A binder for this site on a bacterial metallo-beta-lactamase domain-containing protein faces a chemically mixed surface. Aromatic rings and aliphatic side chains lie among charged groups, amides and backbone atoms, spread across helices and loops. The problem is to cover the nonpolar parts while giving any buried polar group a partner in place of water. All structures and binding outcomes here come from computational prediction, and none has been measured.

Target sequence: MEGHDLVIIDAGHTDTAVSTCLYVPSAGLLVGGDVVYNGIHVYLGETDLRTRRDWIETLDRIESLSPTAVVAGHKKPDNQDAPGIIAETRQYLRDFDELNRSTSTAHELYEAMLARHPDRANPGSLWEASNAVKKQP

Starting binder, 80 residues: GPEEYEDEDGNIWYYYPDYKLYAIVYKNGQIQLYLPEQGYSEFVPPGTDVEKYLEENYEVLKTQPARNPPKEKRLRRIER

Modelled complex:
């Protein structure tokens, strides 16, 4: 009985490419791939406002499945596979859009995001994202 | 310290053998960290303390899939 159901979820464009999630209802397990980040700065350098909005909608959909464990494709090695990382990823995207509107330069956006997310690793991804979004018309 | 190389465009490549990683310092001040075995790179802010950055982030960097490797360049060793 258990393990007979696997649900493939098309996640659209997230950080770099069309992404999928795998949901295993019998285990309450979501394998989030690139849709979910766990303790790492999210790579947004290839995103725009529309794709980040769509990404948030995807995060809302997978959260509604009420998984008990979520495995991120981008994860700090020692972090738990906690389902709360769905909401944390969504908040990171919201903070990025908010702070992009309230800052003028890539360096200002970078520093503001670091202040909001001081415990995430790999800030080079944030630096690239900050430069990319500030160079857009 | 790191091994130093110059590429054909005059950029300086610092090789960190303990990390198997290059830090490429471009003429405009940009710094690109490059792990050649993975094909992974990322830019970091000008003035970044690369040794400190690696101490703090290398465990995550070494797990990254390929992304934006720099173009191949001829390198000439500067010092030993």

Each round applies substitutions to the baseline, the best design so far, and compares the result with it.

## Round 1

Introducing p.Pro45Arg into the binder leaves its predicted affinity about the same. Binder Pro45, in a loop, rests against target Tyr110 and Trp127, and arginine keeps both contacts. Its long, flexible side chain can plausibly cover these rings as proline does. The baseline is unchanged.

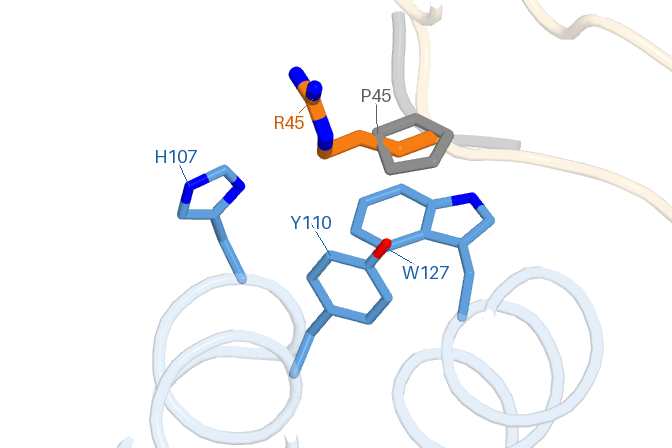
p.Pro45Arg near target His107, Tyr110 and Trp127, with the old side chain gray, the new one orange and target residues blue. These views use one predicted model apiece and draw its polar contacts as dashes; only those that persist from model to model count as bonds in the text.

## Round 2

It seems that p.Pro45Glu/p.Glu59Arg, placed in the baseline, is highly unfavorable to predicted binding. Binder Pro45 touches target Tyr110 and Trp127 beforehand, while Glu59, in helix 1, has no persistent partner. The variant cannot be placed reliably on the target and is discarded. A carboxylate may suit the aromatic faces poorly, but the two effects cannot be separated.

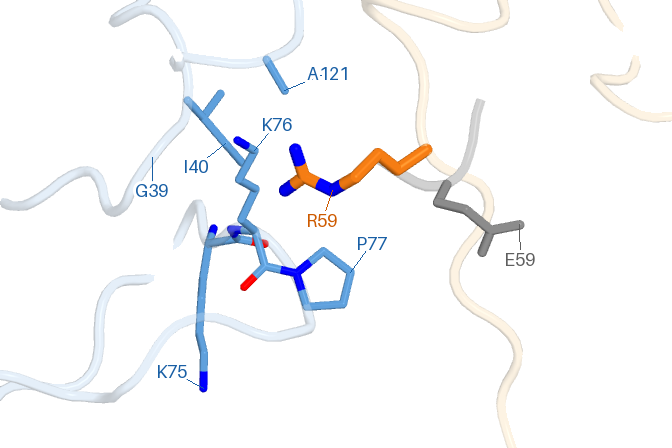
p.Glu59Arg, overlaid on the earlier design's pose, near target Ile40, Lys75, Lys76 and Pro77.

## Round 3

Versus the baseline, p.Pro2Ala is predicted to bind about equally well. Neither residue makes a lasting target contact from this N-terminal loop, consistent with the neutral result. Pro2 stays.

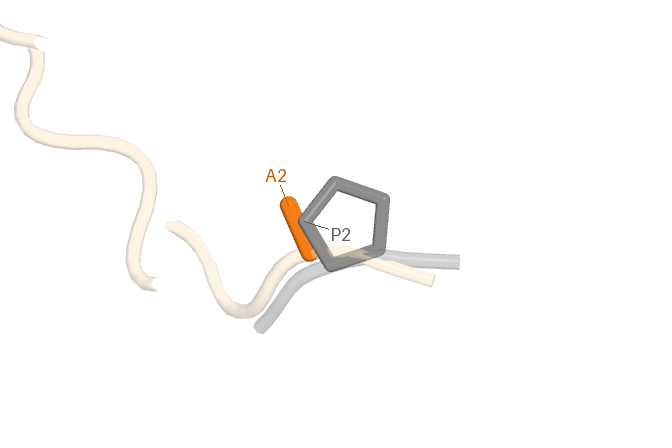
p.Pro2Ala, with no target residue close enough to show.

## Round 4

Introducing p.Val44Gln lowers the binder's predicted affinity. Valine in this loop only grazes target Gly124 and Trp127, and glutamine grazes these and Pro123. Elsewhere, binder Gln30 and Glu42 gain hydrogen bonds to target Trp127 and Ser125, respectively. However, binder Pro46 leaves Trp127, Tyr53 loses its bond to the Gly124 backbone, and Arg67 loses its bond to Ser125. The losses apparently outweigh the gains, and Val44 is retained.

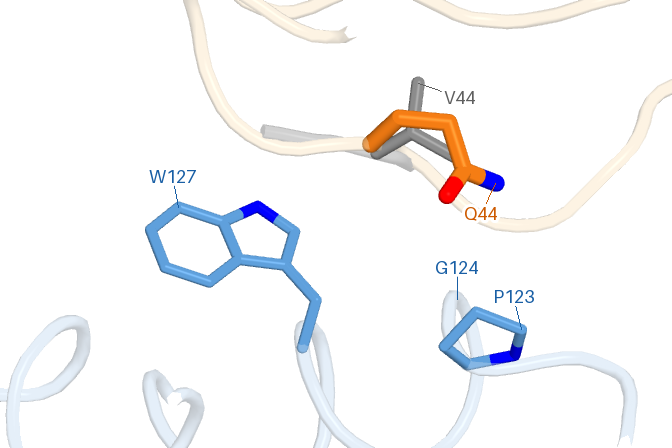
p.Val44Gln near target Pro123, Gly124 and Trp127.

## Round 5

In the baseline, p.Tyr40Arg/p.Val44Tyr appears strongly unfavorable to modelled binding. Binder Tyr40, in strand 5, originally lies at the edge of target Asn122 and Ser125, with Val44 skimming Gly124 and Trp127. No dependable complex emerges afterward, so the contacts cannot assign the loss to either substitution. Neither is kept.

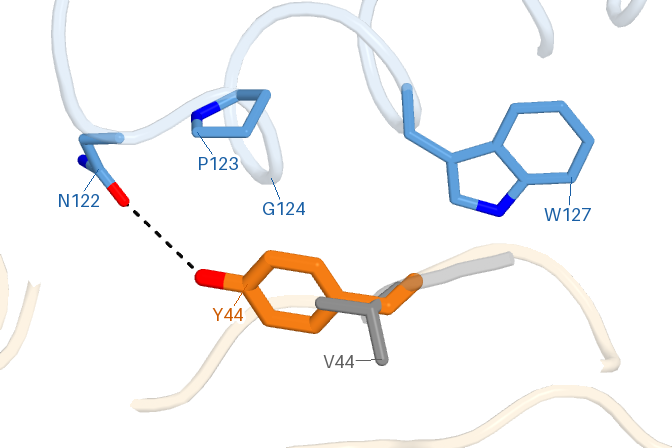
p.Val44Tyr near target Asn122, Pro123, Gly124 and Trp127.

## Round 6

Relative to the baseline, p.Asn68Arg is expected to bind about as well. Asparagine in this loop scarcely reaches target Tyr43 and Glu128, whereas arginine hydrogen-bonds to the first and forms a salt bridge with the second. Binder Arg67 already engages both, so a second arginine may add too little to repay its loss of water and mobility. Asn68 remains.

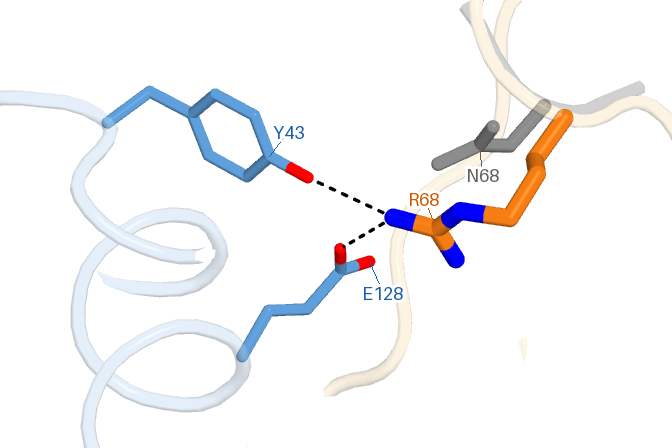
p.Asn68Arg near target Tyr43 and Glu128.

## Round 7

Introducing p.Ser41Val raises the binder's predicted affinity. Both residues make only marginal contact with target Glu128, and binder Arg67 loses its hydrogen bond to target Ser125, so the contacts do not explain the gain. Valine's preference for strands may steady strand 5, although this is conjecture. The variant becomes the baseline.

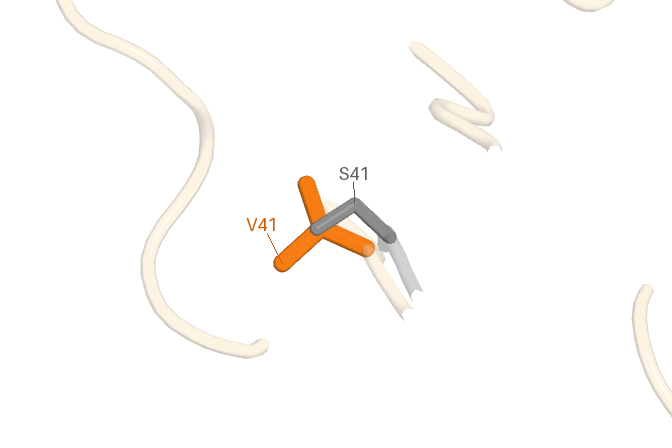
p.Ser41Val, with no target residue within drawing range.

## Round 8

Placed in the new baseline, p.Arg67Ile seems severely unfavorable to predicted binding. From its loop, binder Arg67 lies against target Tyr43 and forms a salt bridge with Glu128. With isoleucine, the model finds no reliable binding arrangement. A short hydrocarbon presumably cannot replace a side chain that offers both reach and positive charge. Arg67 is retained.

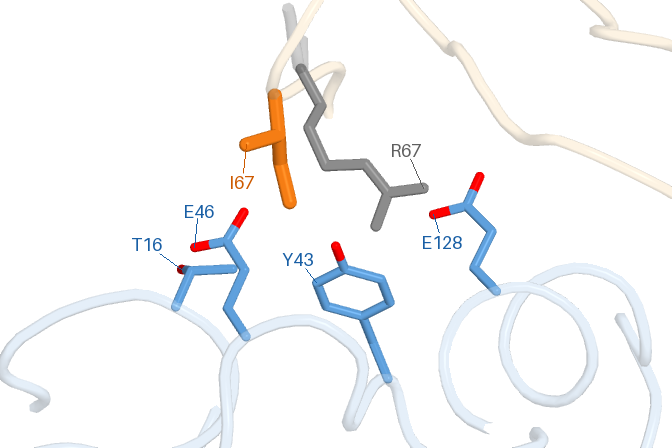
p.Arg67Ile near target Tyr43, Glu46 and Glu128.

## Round 9

Versus the baseline, p.Phe43His is predicted to bind far worse. Binder Phe43, in strand 5, presses against target Glu128 and hydrogen-bonds to it through the binder backbone. Histidine preserves both interactions and adds another hydrogen bond to Glu128, while binder Val60 gains contact with target Asn122. These contacts do not account for the loss, though the larger, less polar phenyl ring may better support the local structure. Phe43 stays.

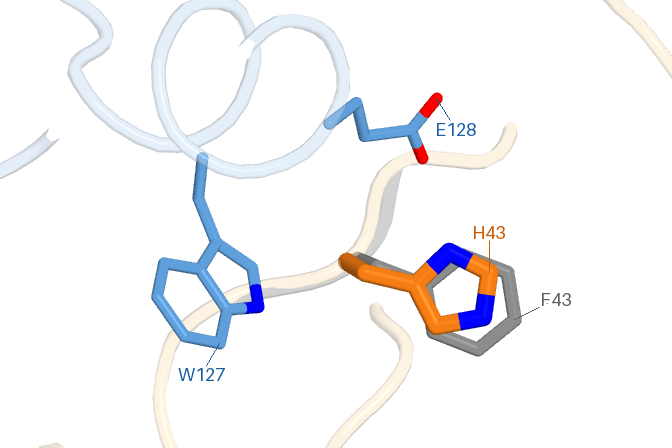
p.Phe43His near target Trp127 and Glu128.

## Round 10

Introducing p.Phe43Arg/p.Arg67Ile sharply lowers predicted affinity. Binder Arg43 keeps the backbone hydrogen bond and close contact with target Glu128, and adds a salt bridge to it. Ile67 also touches Glu128 but lacks the former salt bridge and the contact with target Tyr43. Relocating the positive charge thus fails to rescue p.Arg67Ile, and the separate effect of Arg43 is unknown. The pair is discarded.

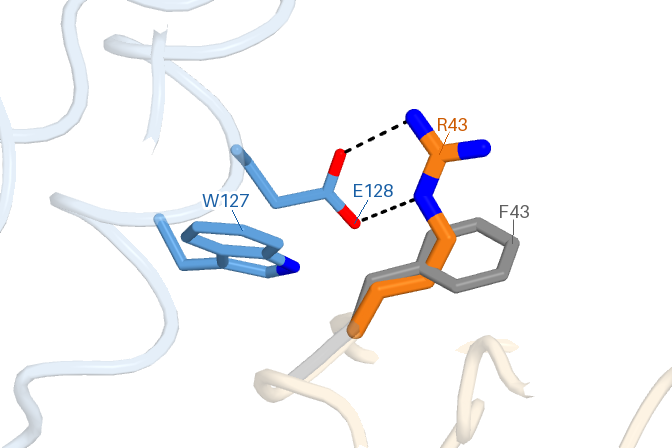
p.Phe43Arg near target Trp127 and Glu128.

## Round 11

It seems that p.Val41Asp/p.Leu61Ala, placed in the baseline, is unfavorable to computed binding. Binder Asp41 brings a negative charge close to target Glu128, which valine merely grazes. Ala61, in helix 1, touches target Asn122 as lightly as leucine does. Binder Glu42 trades its hydrogen bond to Asn122 for bonds to the Gly124 and Ser125 backbone, and Arg67 regains Ser125. Charge repulsion is a plausible cause, but neither substitution is isolated, and neither is kept.

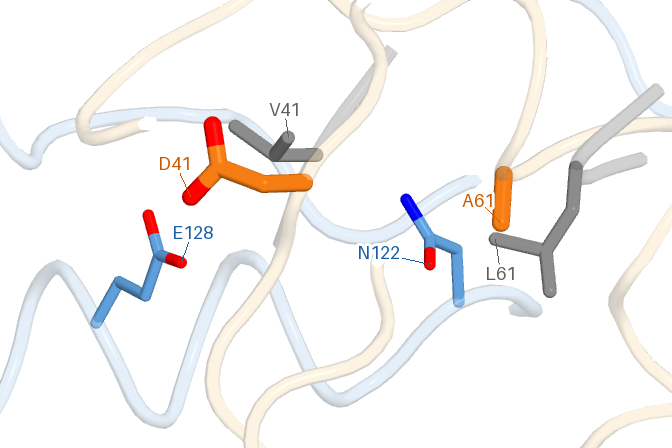
p.Val41Asp/p.Leu61Ala near target Asn122 and Glu128.

## Round 12

Compared with the baseline, p.Pro45Val is expected to bind much worse. Valine still contacts target Tyr110 and Trp127, but binder Tyr53 loses its hydrogen bond to target Asn122. Binder Glu42 bonds to the Ser125 backbone and approaches the like-charged Glu128, while Asn57 settles against Asn122. Since arginine is tolerated at position 45, proline itself seems dispensable, and valine's branching near the backbone may instead shift the loop. Pro45 remains.

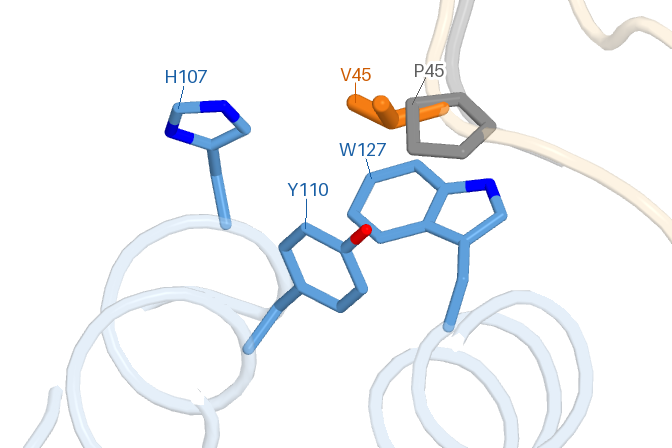
p.Pro45Val near target His107, Tyr110 and Trp127.

## Round 13

Introducing p.Glu42Asp/p.Gln64Phe greatly lowers the binder's predicted affinity. Binder Glu42, in strand 5, hydrogen-bonds to target Asn122 and lies against Gly124, whereas the shorter aspartate loses both and meets the negative Glu128. In the loop after helix 1, Phe64 contacts target Ile40 and His74, where glutamine only brushes His74 and Asn122. Binder Val60 also loses target Ala121. The misplaced carboxylate is a reasonable suspect, although either substitution could contribute. The baseline stands.

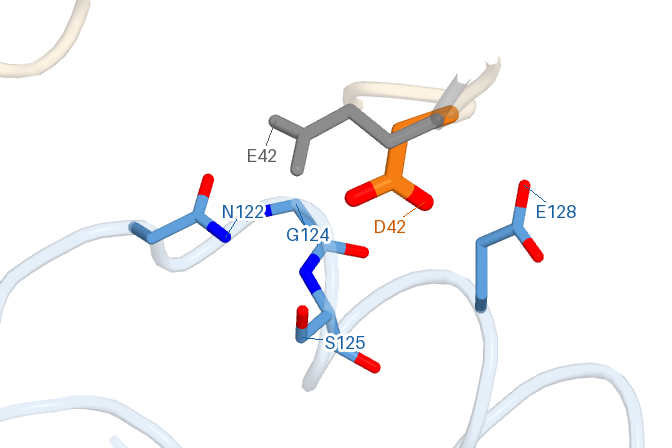
p.Glu42Asp near target Asn122, Gly124, Ser125 and Glu128.

## Round 14

In the baseline, p.Gln64Glu appears favorable to predicted binding. Binder Gln64 makes only glancing contact with target His74 and Asn122, while glutamate forms a hydrogen bond to His74. The two side chains have similar reach, so the gain probably reflects the carboxylate being a stronger acceptor for the imidazole. Glu64 joins Val41 in the baseline.

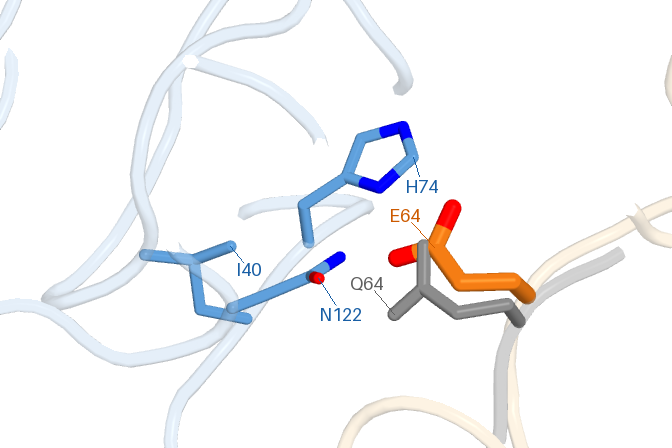
p.Gln64Glu near target Ile40, His74 and Asn122.

## Round 15

Versus this baseline, p.Val60Phe is predicted to bind far worse. Binder Val60, in helix 1, makes a hydrophobic contact with target Ile40, and the phenylalanine variant has no trustworthy placement on the target. The ring is probably too bulky for a space that accommodates valine. Val60 is retained.

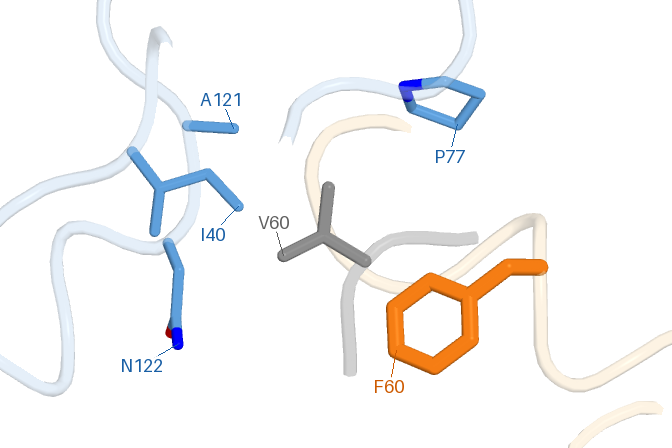
p.Val60Phe, overlaid on the earlier design's pose, near target Ile40, Pro77, Ala121 and Asn122.

## Round 16

Introducing p.Tyr53Phe steeply lowers predicted affinity. From helix 1, binder Tyr53 rests on target Pro123 and hydrogen-bonds to Asn122 and the Gly124 backbone. Phenylalanine keeps the ring contact but loses both bonds, while binder Glu42 gains bonds to target Ser125 and approaches the like-charged Glu128. Because only the hydroxyl is removed, that group appears to anchor the binder on this segment. Tyr53 stays.

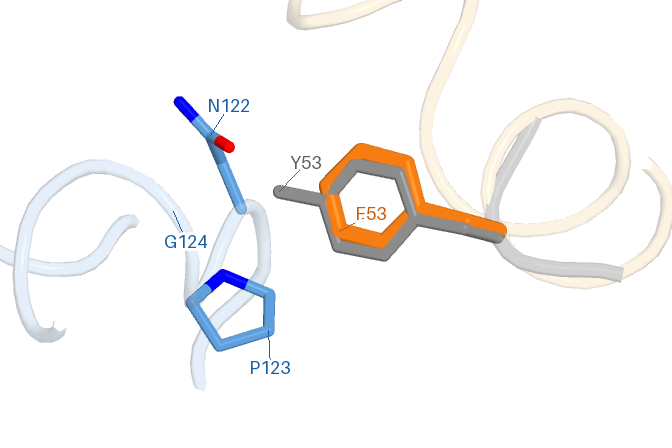
p.Tyr53Phe near target Asn122, Pro123 and Gly124.

## Round 17

It seems that p.Val60Phe/p.Glu64Asn, placed in the baseline, is very unfavorable to modelled binding. Binder Val60 contacts target Ile40 and Glu64 bonds to His74 beforehand, but the variant yields no credible complex. Phe60 alone has the same effect, so little can be learned about Asn64. Neither is carried forward.

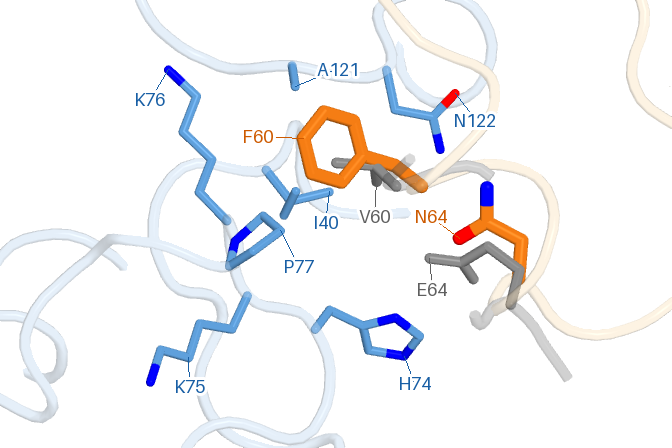
p.Val60Phe/p.Glu64Asn near target Ile40, His74, Ala121 and Asn122.

## Round 18

Versus the baseline, p.Gln32Arg/p.Val41Ser is predicted to bind better. Binder position 32, in strand 4, has no lasting target contact with either residue, and the restored Ser41 only grazes target Glu128, as valine does. Binder Arg67 recovers its hydrogen bond to target Ser125, although round 7 gives a predicted gain while losing that bond. Arg32 might act through the binder's fold or overall charge, but it is never tested alone, and the contacts leave the gain unexplained. Both substitutions are kept.

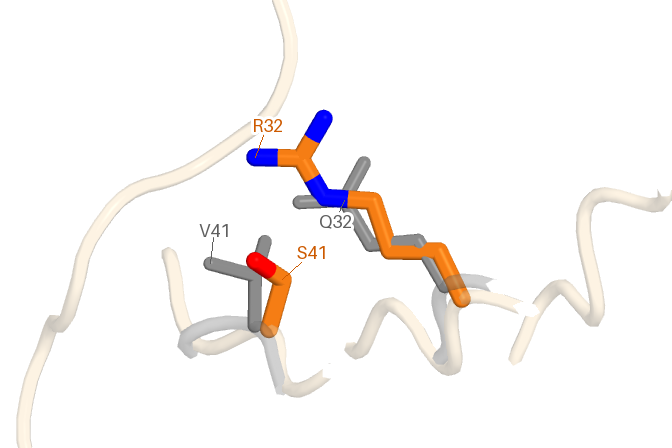
p.Gln32Arg/p.Val41Ser, with no target residue near enough to draw.

## Final design and site requirements

The best design overall is that of round 18. It differs from the start by p.Gln32Arg/p.Gln64Glu, has a confidently modelled interface and is predicted to bind far better.

Final binder: GPEEYEDEDGNIWYYYPDYKLYAIVYKNGQIRLYLPEQGYSEFVPPGTDVEKYLEENYEVLKTEPARNPPKEKRLRRIER

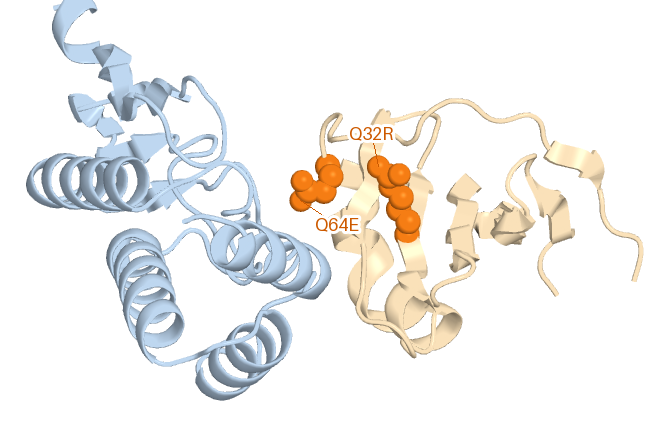
The final complex, with the target pale blue, the binder pale orange and side chains that differ from the start as orange spheres.

The predictions favor a binder that surrounds target Asn122 to Gly124 with hydrogen-bonding groups. Binder Tyr53 has the clearest support, needing its hydroxyl as well as its ring. In the final model, binder Tyr40, Glu42 and Asn57 also bond to Asn122, with Leu61 alongside. Nearby, the predictions favor a compact hydrophobic residue at binder position 60, against target Ile40 and Ala121, and glutamate at 64, facing His74.

Across the rest of the site, they favor phenylalanine at binder position 43, whose backbone bonds to target Glu128, and arginine at 67, which reaches target Tyr43 and Ser125 in the final model and pairs with Glu128 in earlier ones. Binder Pro45 and Pro46 cover target Trp127, with Pro45 also on Tyr110, and arginine is tolerated at 45.

The predictions disfavor phenylalanine at binder positions 53 and 60, histidine at 43, glutamine at 44, valine at 45 and isoleucine at 67. Carboxylates close to target Glu128 repeatedly accompany weaker predicted binding, and added hydrogen bonds or salt bridges to that residue bring no predicted gain in any variant tried.